# A nanobody against a DUF3077 domain-containing protein

A phenylalanine projected from a helix in the middle of the binding site, with leucines on one side and glutamates on the other. The target was a DUF3077 domain-containing protein from Pseudomonadaceae, and the binder was a 112-residue nanobody. All structures and effects on binding were computed, not measured.

Target sequence: MPTSSLHAPSDLRHLTLYEAAYVRQRALLGMLGFLSNIPDHGTPSPELLGGAFACLEYLAEDAARLYEAAQDEAKSHPTG

Starting nanobody: EVQLVESGGGLVQAGGSLRLSCVASGISIDYKALAWYRQPPGNERDWVATIFLSSTFYADSVKGRFTVSRDNAKNTLYLQMNSLEPEDTATYYCWDFANNIWGQGTLVTVSS

A model of the two together, with the target as the first chain:
Amino acid sequence: MPTSSLHAPSDLRHLTLYEAAYVRQRALLGMLGFLSNIPDHGTPSPELLGGAFACLEYLAEDAARLYEAAQDEAKSHPTG
Amino acid sequence: EVQLVESGGGLVQAGGSLRLSCVASGISIDYKALAWYRQPPGNERDWVATIFLSSTFYADSVKGRFTVSRDNAKNTLYLQMNSLEPEDTATYYCWDFANNIWGQGTLVTVSS
Repeated sequence: MPTSSLHAPSDLRHLTLYEAAYVRQRALLGMLGFLSNIPDHGTPSPELLGGAFACLEYLAEDAARLYEAAQDEAKSHPTG
Repeated sequence: EVQLVESGGGLVQAGGSLRLSCVASGISIDYKALAWYRQPPGNERDWVATIFLSSTFYADSVKGRFTVSRDNAKNTLYLQMNSLEPEDTATYYCWDFANNIWGQGTLVTVSS
């Protein structure tokens, strides 16, 4: 059972988690935009792109986990 | 282990359409960057299309004619190929960027 003795930061943790997820989402969208503008000057090798997409996959998974954690935290500490 | 299995290739007349499928196993495709590549006879593999989340990317040579999509419930990647030209003749492969895994390929032959 949550106690009212905890400082306001625990009640705001879901907002911090949403912000962390949002920053990652913005970075992800920026990188996808960058990749969309790579000139089609010959087909890039799959190996060249593999590392880039692996990083984007990690970023997407991390953003998803942070969003889920923010939702879970909001449910555990409702303010309304 | 991760495996990708392509199907749907065949012989089609110029101007025709085909839909290729790539069924993934050993991974969920939900957060995967997946691509279609093709290898024309006697040539190197060329990038065709990529899908990641809601973003799609296409080589200029197929833009407007090909559509990449996926069905997460079936763990399957698709390539809808319309207005096929003889230059589209190739073995088509699906590709998992992060795991560096190719499927076995499916042959598409477009006759004039």

Residues are numbered sequentially along each chain, without an antibody numbering scheme. Every replacement was made in the binder, and each mutant was compared with the working design, the best found up to that point.

## Aromatic contacts of the binding loops

The first mutant combined Tyr31→Trp in CDR1 with Phe52→Tyr in CDR2. Tyr31 had rested on the target's Ala60, Glu61 and Ala64, and Phe52 on its Leu28, Leu32, Phe53, Leu56 and Glu57. The pair was expected to lower affinity sharply. No reliable complex emerged; either a larger ring or a hydroxyl among leucines could have been responsible.

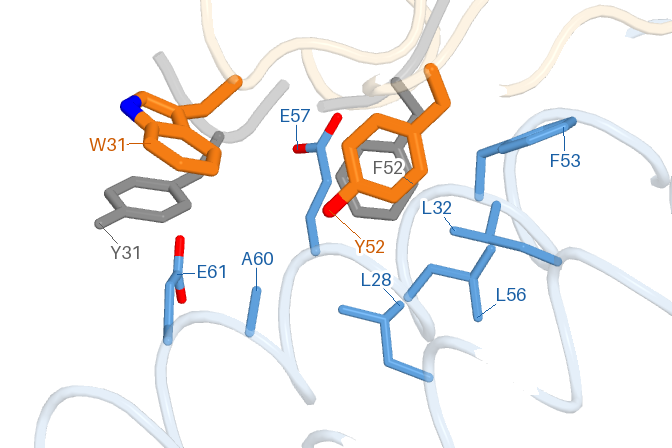
Tyr31→Trp and Phe52→Tyr near target Leu32, Phe53 and Glu61, with old side chains gray, new ones orange and target residues blue. Only one of the repeated predictions is pictured each time, with dashes for its possible hydrogen bonds; the text follows the consensus of the predictions, so the two can differ.

Phe52→Arg altered the same CDR2 contact, together with Phe97→Leu in CDR3, where the ring had touched target Leu49, Gly50 and Phe53. Modelled with the target, this mutant was seemingly a far weaker binder. Its pose was uncertain. Burying a charge among leucines is usually costly, although Leu97 may also have contributed.

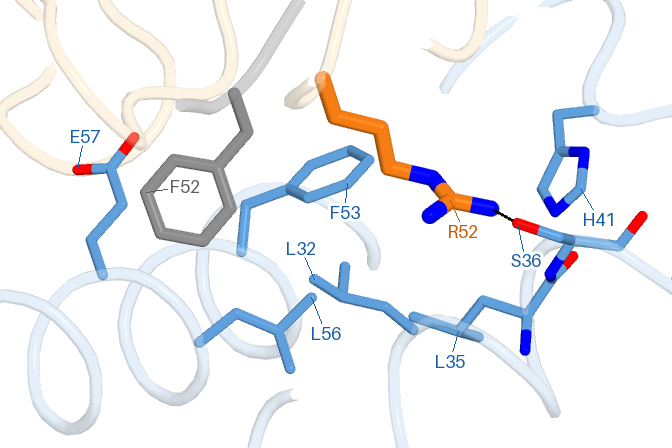
Phe52→Arg near target Leu32, Phe53 and Leu56.

Tyr31→Lys alone removed the ring from target Ala60, Glu61 and Ala64. The predicted interaction lost strength against the working design. No dependable pose was found, so any attraction to Glu61 apparently failed to repay the lost packing.

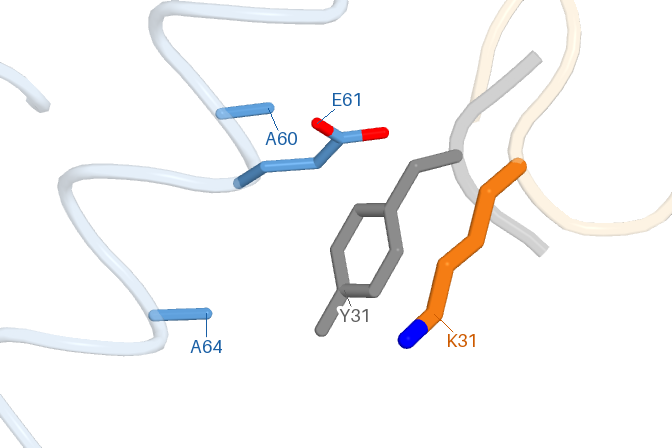
Tyr31→Lys beside target Ala60, Glu61 and Ala64.

Phe97→Met put a flexible chain in place of the ring on target Leu49, Gly50 and Phe53. Per the model, binding moved upward, and this became the working design. Met97 kept Leu49 and Phe53, while the binder's Trp95 took over Gly50. Methionine may have let the surfaces settle together, even though binder Tyr31 lost Ala60 and Glu61, and Phe52 lost Leu28.

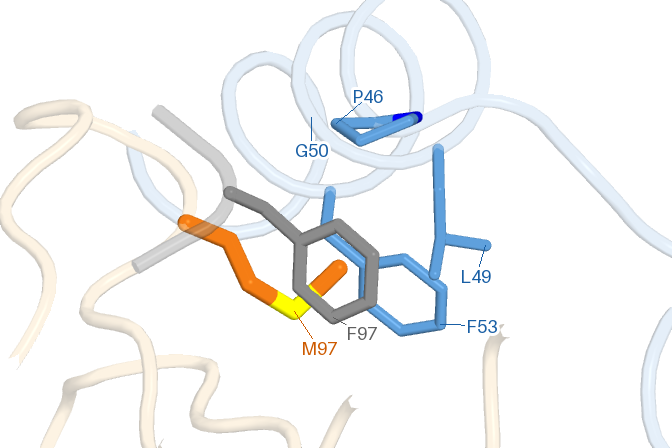
Phe97→Met among target Pro46, Leu49, Gly50 and Phe53.

## CDR2 and the leucine patch

Ser55→Thr added a methyl group to a residue that only grazed target Leu32. The change did not appreciably alter predicted affinity and was not kept. Thr55 packed against Leu32, but binder Trp95 lost Gly50, perhaps cancelling a small gain.

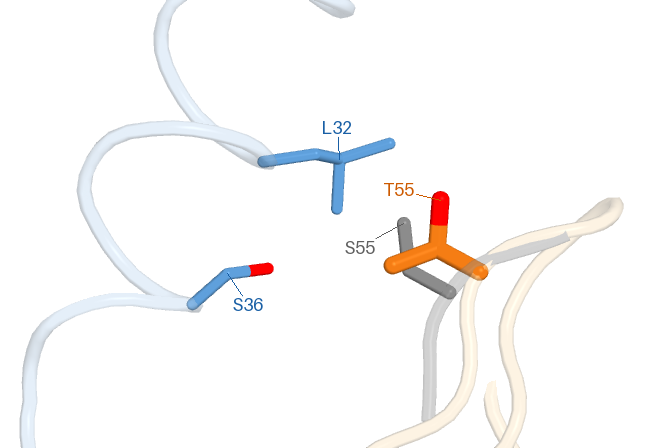
Ser55→Thr beside target Leu32 and Ser36.

Phe52→Met was paired with Ala98→Tyr. Phe52 now lay on target Leu32, Phe53, Leu56 and Glu57, and Ala98 on target Ala54. The pair was expected to lower affinity greatly. With no credible pose, the loss of one ring could not be separated from possible crowding by the other.

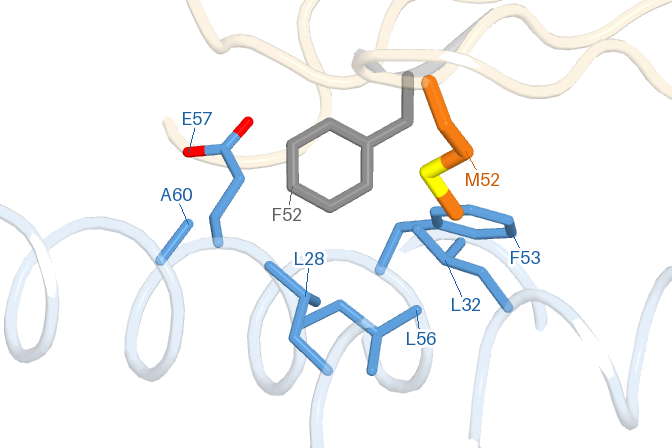
Phe52→Met, overlaid on the working design's pose, near target Leu32, Phe53 and Leu56.

Phe57→Leu shrank the binder side chain covering target Leu32, Leu35, Ser36 and Phe53. In the model, this mutant was seemingly a much weaker binder. It could not be placed with confidence, suggesting that the design at this stage depended on the ring's broad coverage.

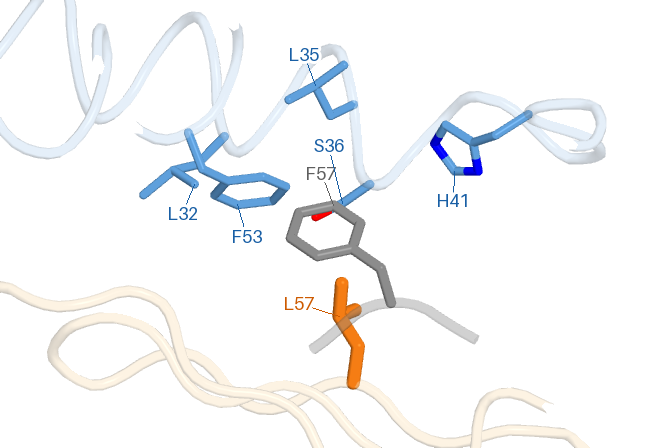
Phe57→Leu near target Leu32, Leu35, Ser36 and Phe53.

Phe52→Ile and Phe57→Pro removed both CDR2 rings from the patch around target Leu32 and Phe53. The computed interaction lost a great deal of strength. No convincing complex remained. Both replacements offered less surface, and proline may also have distorted the backbone.

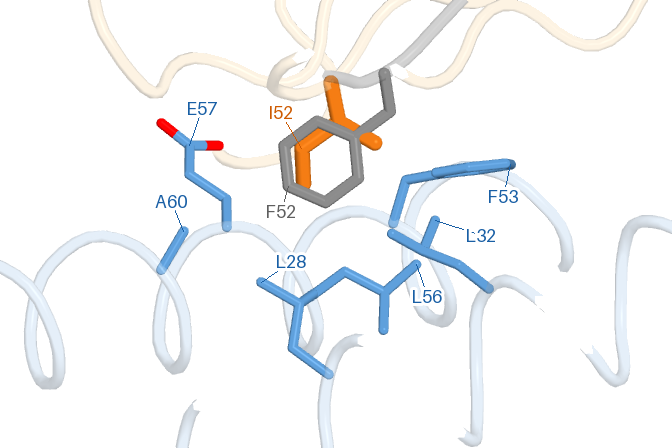
Phe52→Ile near target Leu32, Phe53 and Leu56.

Thr50→Ile and Phe57→Trp enlarged two binder residues touching target Phe53, the second of which also reached Leu32, Leu35 and Ser36. Per the model, binding moved downward. Ile50 added a contact with Leu49, but Trp57 lost Leu35 and Ser36. The larger ring may have fitted poorly, though neither replacement was tried alone.

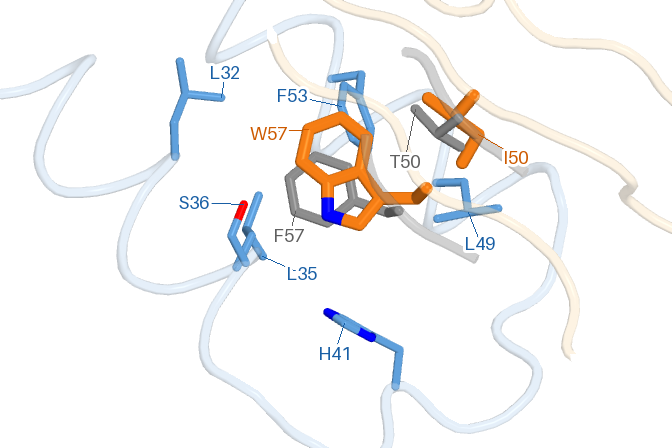
Thr50→Ile and Phe57→Trp near target Leu35, Leu49 and Phe53.

## Around Phe53 and the glutamates

Thr50→Ala trimmed a contact with target Phe53, while Asp96→Ser removed a negative charge near target Glu57. Together they left predicted affinity about the same and were not retained. Ala50 merely brushed Leu49, and Ser96 made no lasting contact. The binder's Lys32 switched its salt bridge from Glu57 to Glu61, and Ala98 left Ala54. Relief of repulsion may have balanced the lost packing.

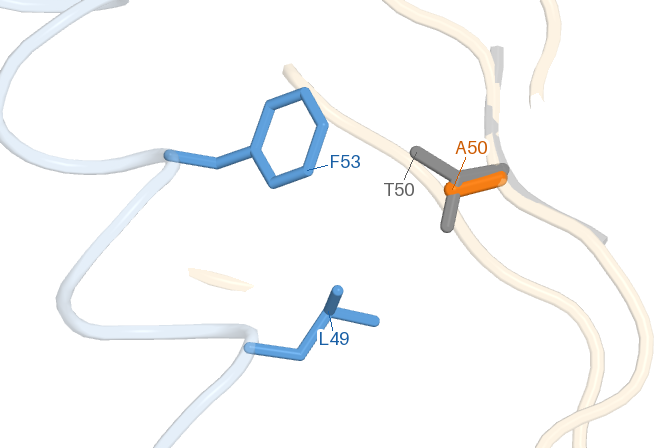
Thr50→Ala beside target Leu49 and Phe53.

Phe52→Ser with Phe57→Leu changed the two rings that shared target Leu32 and Phe53. This combination was expected to lower affinity steeply. The pose was unresolved. Leu57 alone had already done similar harm in the model, so the effect of serine could not be judged.

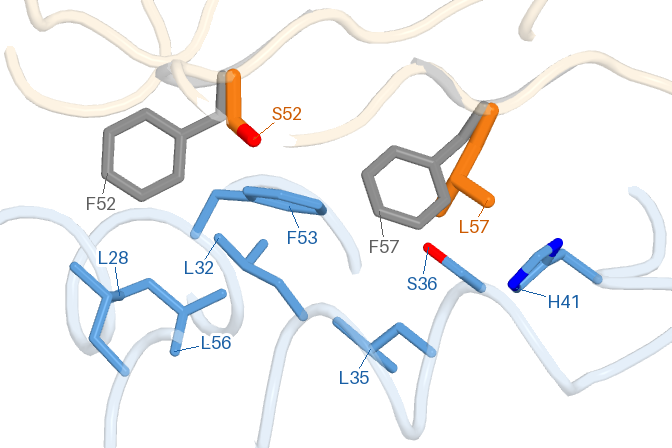
Phe52→Ser and Phe57→Leu, overlaid on the working design's pose, near target Leu32, Leu35 and Phe53.

Phe52→Ser was next combined with Tyr31→Phe. Phe52 sat firmly in the leucine patch, whereas Tyr31 by now only skimmed target Glu57 and Ala64. The modelled mutant was seemingly a far weaker binder, without a trustworthy pose. Stripping the central ring was a likelier cause than removing a peripheral hydroxyl.

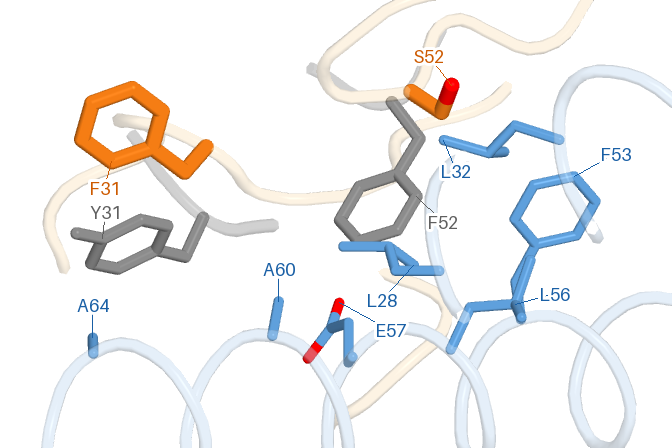
Tyr31→Phe and Phe52→Ser, overlaid on the working design's pose, near target Phe53, Leu56 and Ala64.

Ala33→Met accompanied Phe57→Met. Ala33 had nestled against target Phe53 and Glu57, with a backbone hydrogen bond to the latter, while binder Phe57 covered Leu32, Leu35, Ser36 and Phe53. The predicted interaction lost much of its strength, and no firm pose was obtained. Such a close approach at position 33 may have left no room for methionine, but the missing ring could also explain the result.

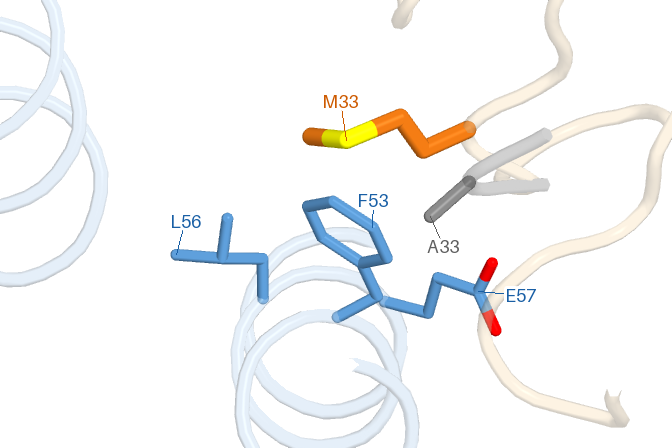
Ala33→Met against target Phe53, Leu56 and Glu57.

Phe57→Leu was then paired with Ala98→Arg, changing that same ring and a small residue that touched only target Ala54. Per the model, binding moved upward, and the pair entered the working design. Leu57 packed on target Leu35, His41 and Phe53. Arg98 lay along Ala54, Glu57 and Tyr58 and formed salt bridges with Glu57 and Glu61. Because Leu57 alone had fared badly in the same background, arginine probably supplied the gain, its long chain providing packing and its charge complementing the acidic helix.

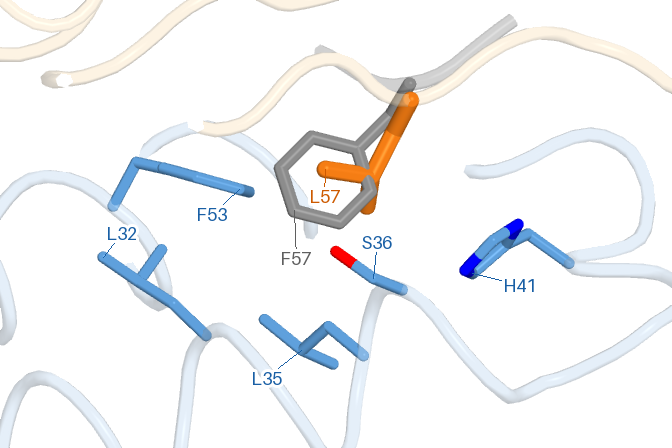
Phe57→Leu near target Leu35, His41 and Phe53.

## The flanks and center of the site

Leu57→Gly deleted the side chain touching target Leu35, His41 and Phe53. The change greatly decreased predicted affinity. No well-defined complex was found, suggesting that this position still needed hydrophobic bulk even with Arg98 present.

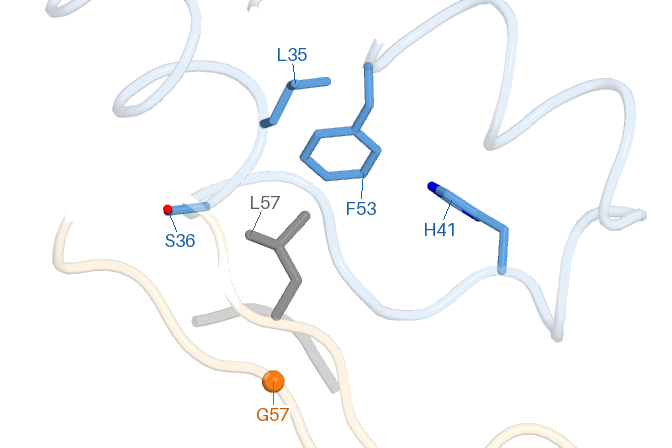
Leu57→Gly near target Leu35, His41 and Phe53.

Tyr31→Arg was combined with Ser55→Thr. Tyr31 had only a glancing contact with target Glu57, and Ser55 now packed on target Leu32. The pair was expected to raise affinity and was carried forward. Arg31 lightly touched Glu57 and Ala60, and Thr55 stayed on Leu32, so the contacts explained little. Attraction to the acidic helix was possible, but lysine at position 31 had been unfavorable in the starting design, and Thr55 alone had been neutral in an earlier one.

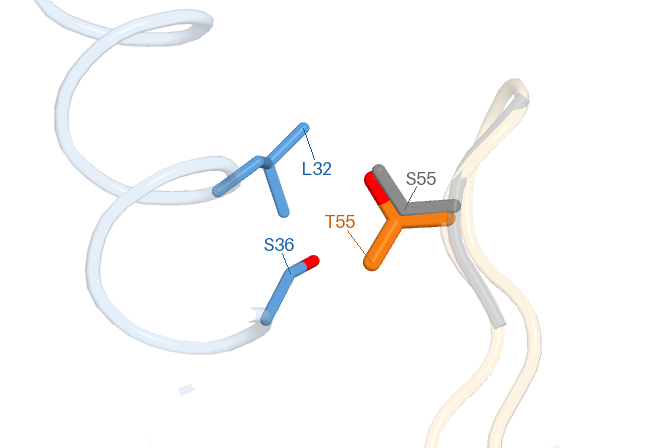
Ser55→Thr beside target Leu32 and Ser36.

Phe52→Ile and Leu57→Phe exchanged aromatic and aliphatic character between two positions. Phe52 had contacted target Leu32, Phe53, Leu56 and Glu57, and Leu57 had contacted Leu35, His41 and Phe53. As modelled, the mutant was seemingly a far weaker binder. Yet Ile52 kept the same partners, and Phe57 regained Leu32 and Ser36 while losing His41. The contacts did not account for so large a drop; isoleucine may have filled the space less well than a flat ring.

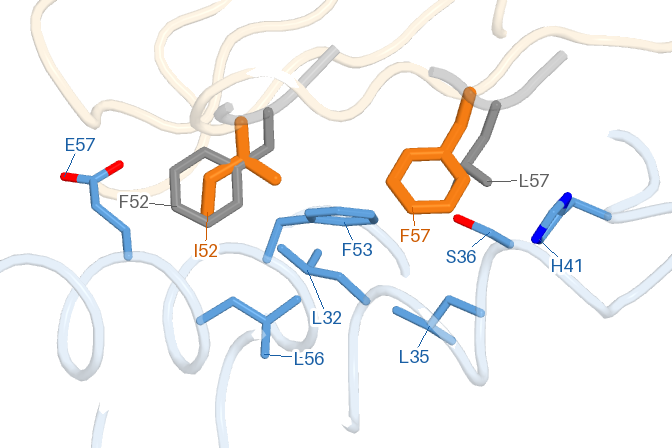
Phe52→Ile and Leu57→Phe near target Leu32, Leu35, Phe53 and Leu56.

Met97→Ile placed a branched side chain where methionine met target Leu49 and Phe53. The computed interaction kept roughly the strength of the working design, which stayed unchanged. Ile97 held Phe53 and traded Leu49 for Gly50, apparently an even exchange.

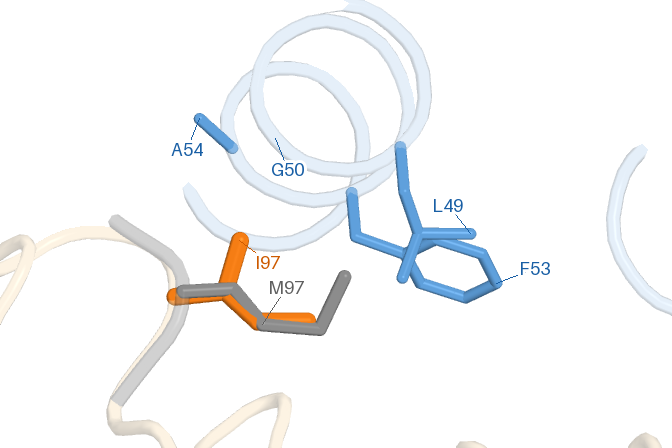
Met97→Ile among target Leu49, Gly50, Phe53 and Ala54.

Leu53→Pro came with Arg98→Lys. The binder's Leu53 had touched target Leu28, while Arg98 packed on Ala54, Glu57 and Tyr58 and bridged to Glu61. Per the model, binding moved far downward, and the pose became uncertain. Proline may have bent CDR2, or lysine may have been a poor substitute for arginine's longer reach and broad guanidinium group.

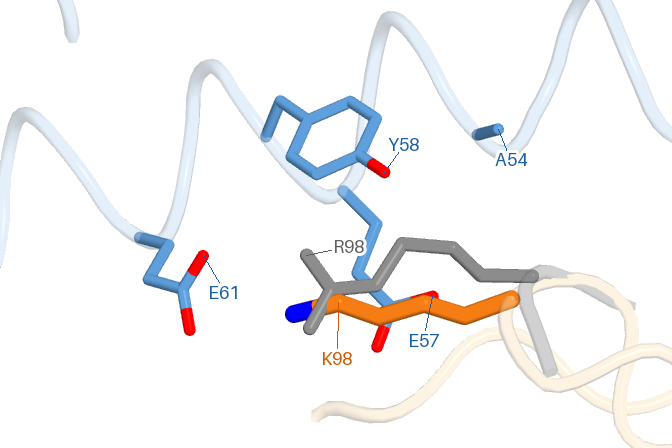
Arg98→Lys, overlaid on the working design's pose, near target Ala54, Glu57, Tyr58 and Glu61.

## What the target asks of a binder

The best design carried Tyr31→Arg, Ser55→Thr, Phe57→Leu, Phe97→Met and Ala98→Arg. It was predicted to bind far better than the starting nanobody, with a confidently modelled interface.

Final nanobody: EVQLVESGGGLVQAGGSLRLSCVASGISIDRKALAWYRQPPGNERDWVATIFLSTTLYADSVKGRFTVSRDNAKNTLYLQMNSLEPEDTATYYCWDMRNNIWGQGTLVTVSS

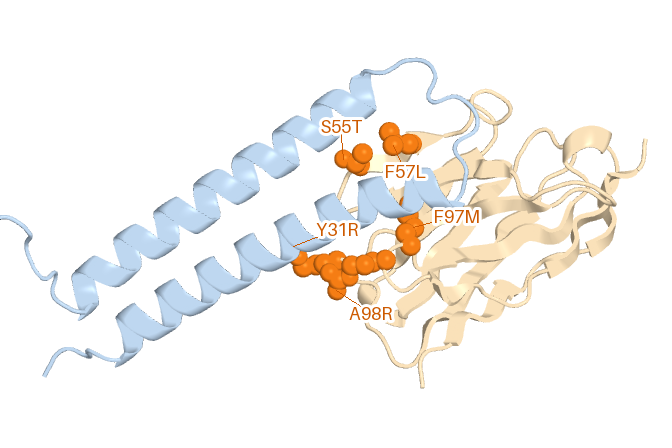
The final complex, with the target pale blue, the binder pale orange and the side chains that differ from the start shown as orange spheres.

The predictions favored a mostly hydrophobic collar around target Phe53, formed by binder Ala33, Thr50, Phe52, Leu57 and Met97. Position 52 appeared to need phenylalanine, since every mutant lacking it fared far worse, although each carried a second replacement. Position 57 suited phenylalanine, or leucine when Arg98 was present. Position 97 favored a medium aliphatic chain, methionine or isoleucine. Binder Tyr37, Trp95 and Trp102 enclosed target Pro46, but were never varied.

On the acidic flank, the predictions favored positive residues able to reach the glutamates, with binder Lys32 pairing with Glu57 and Arg98 with Glu61. They argued against glycine at position 57 and, less certainly because the replacements came in pairs, against polar or charged residues at 52, added bulk at 33, tryptophan at 57 and proline in CDR2.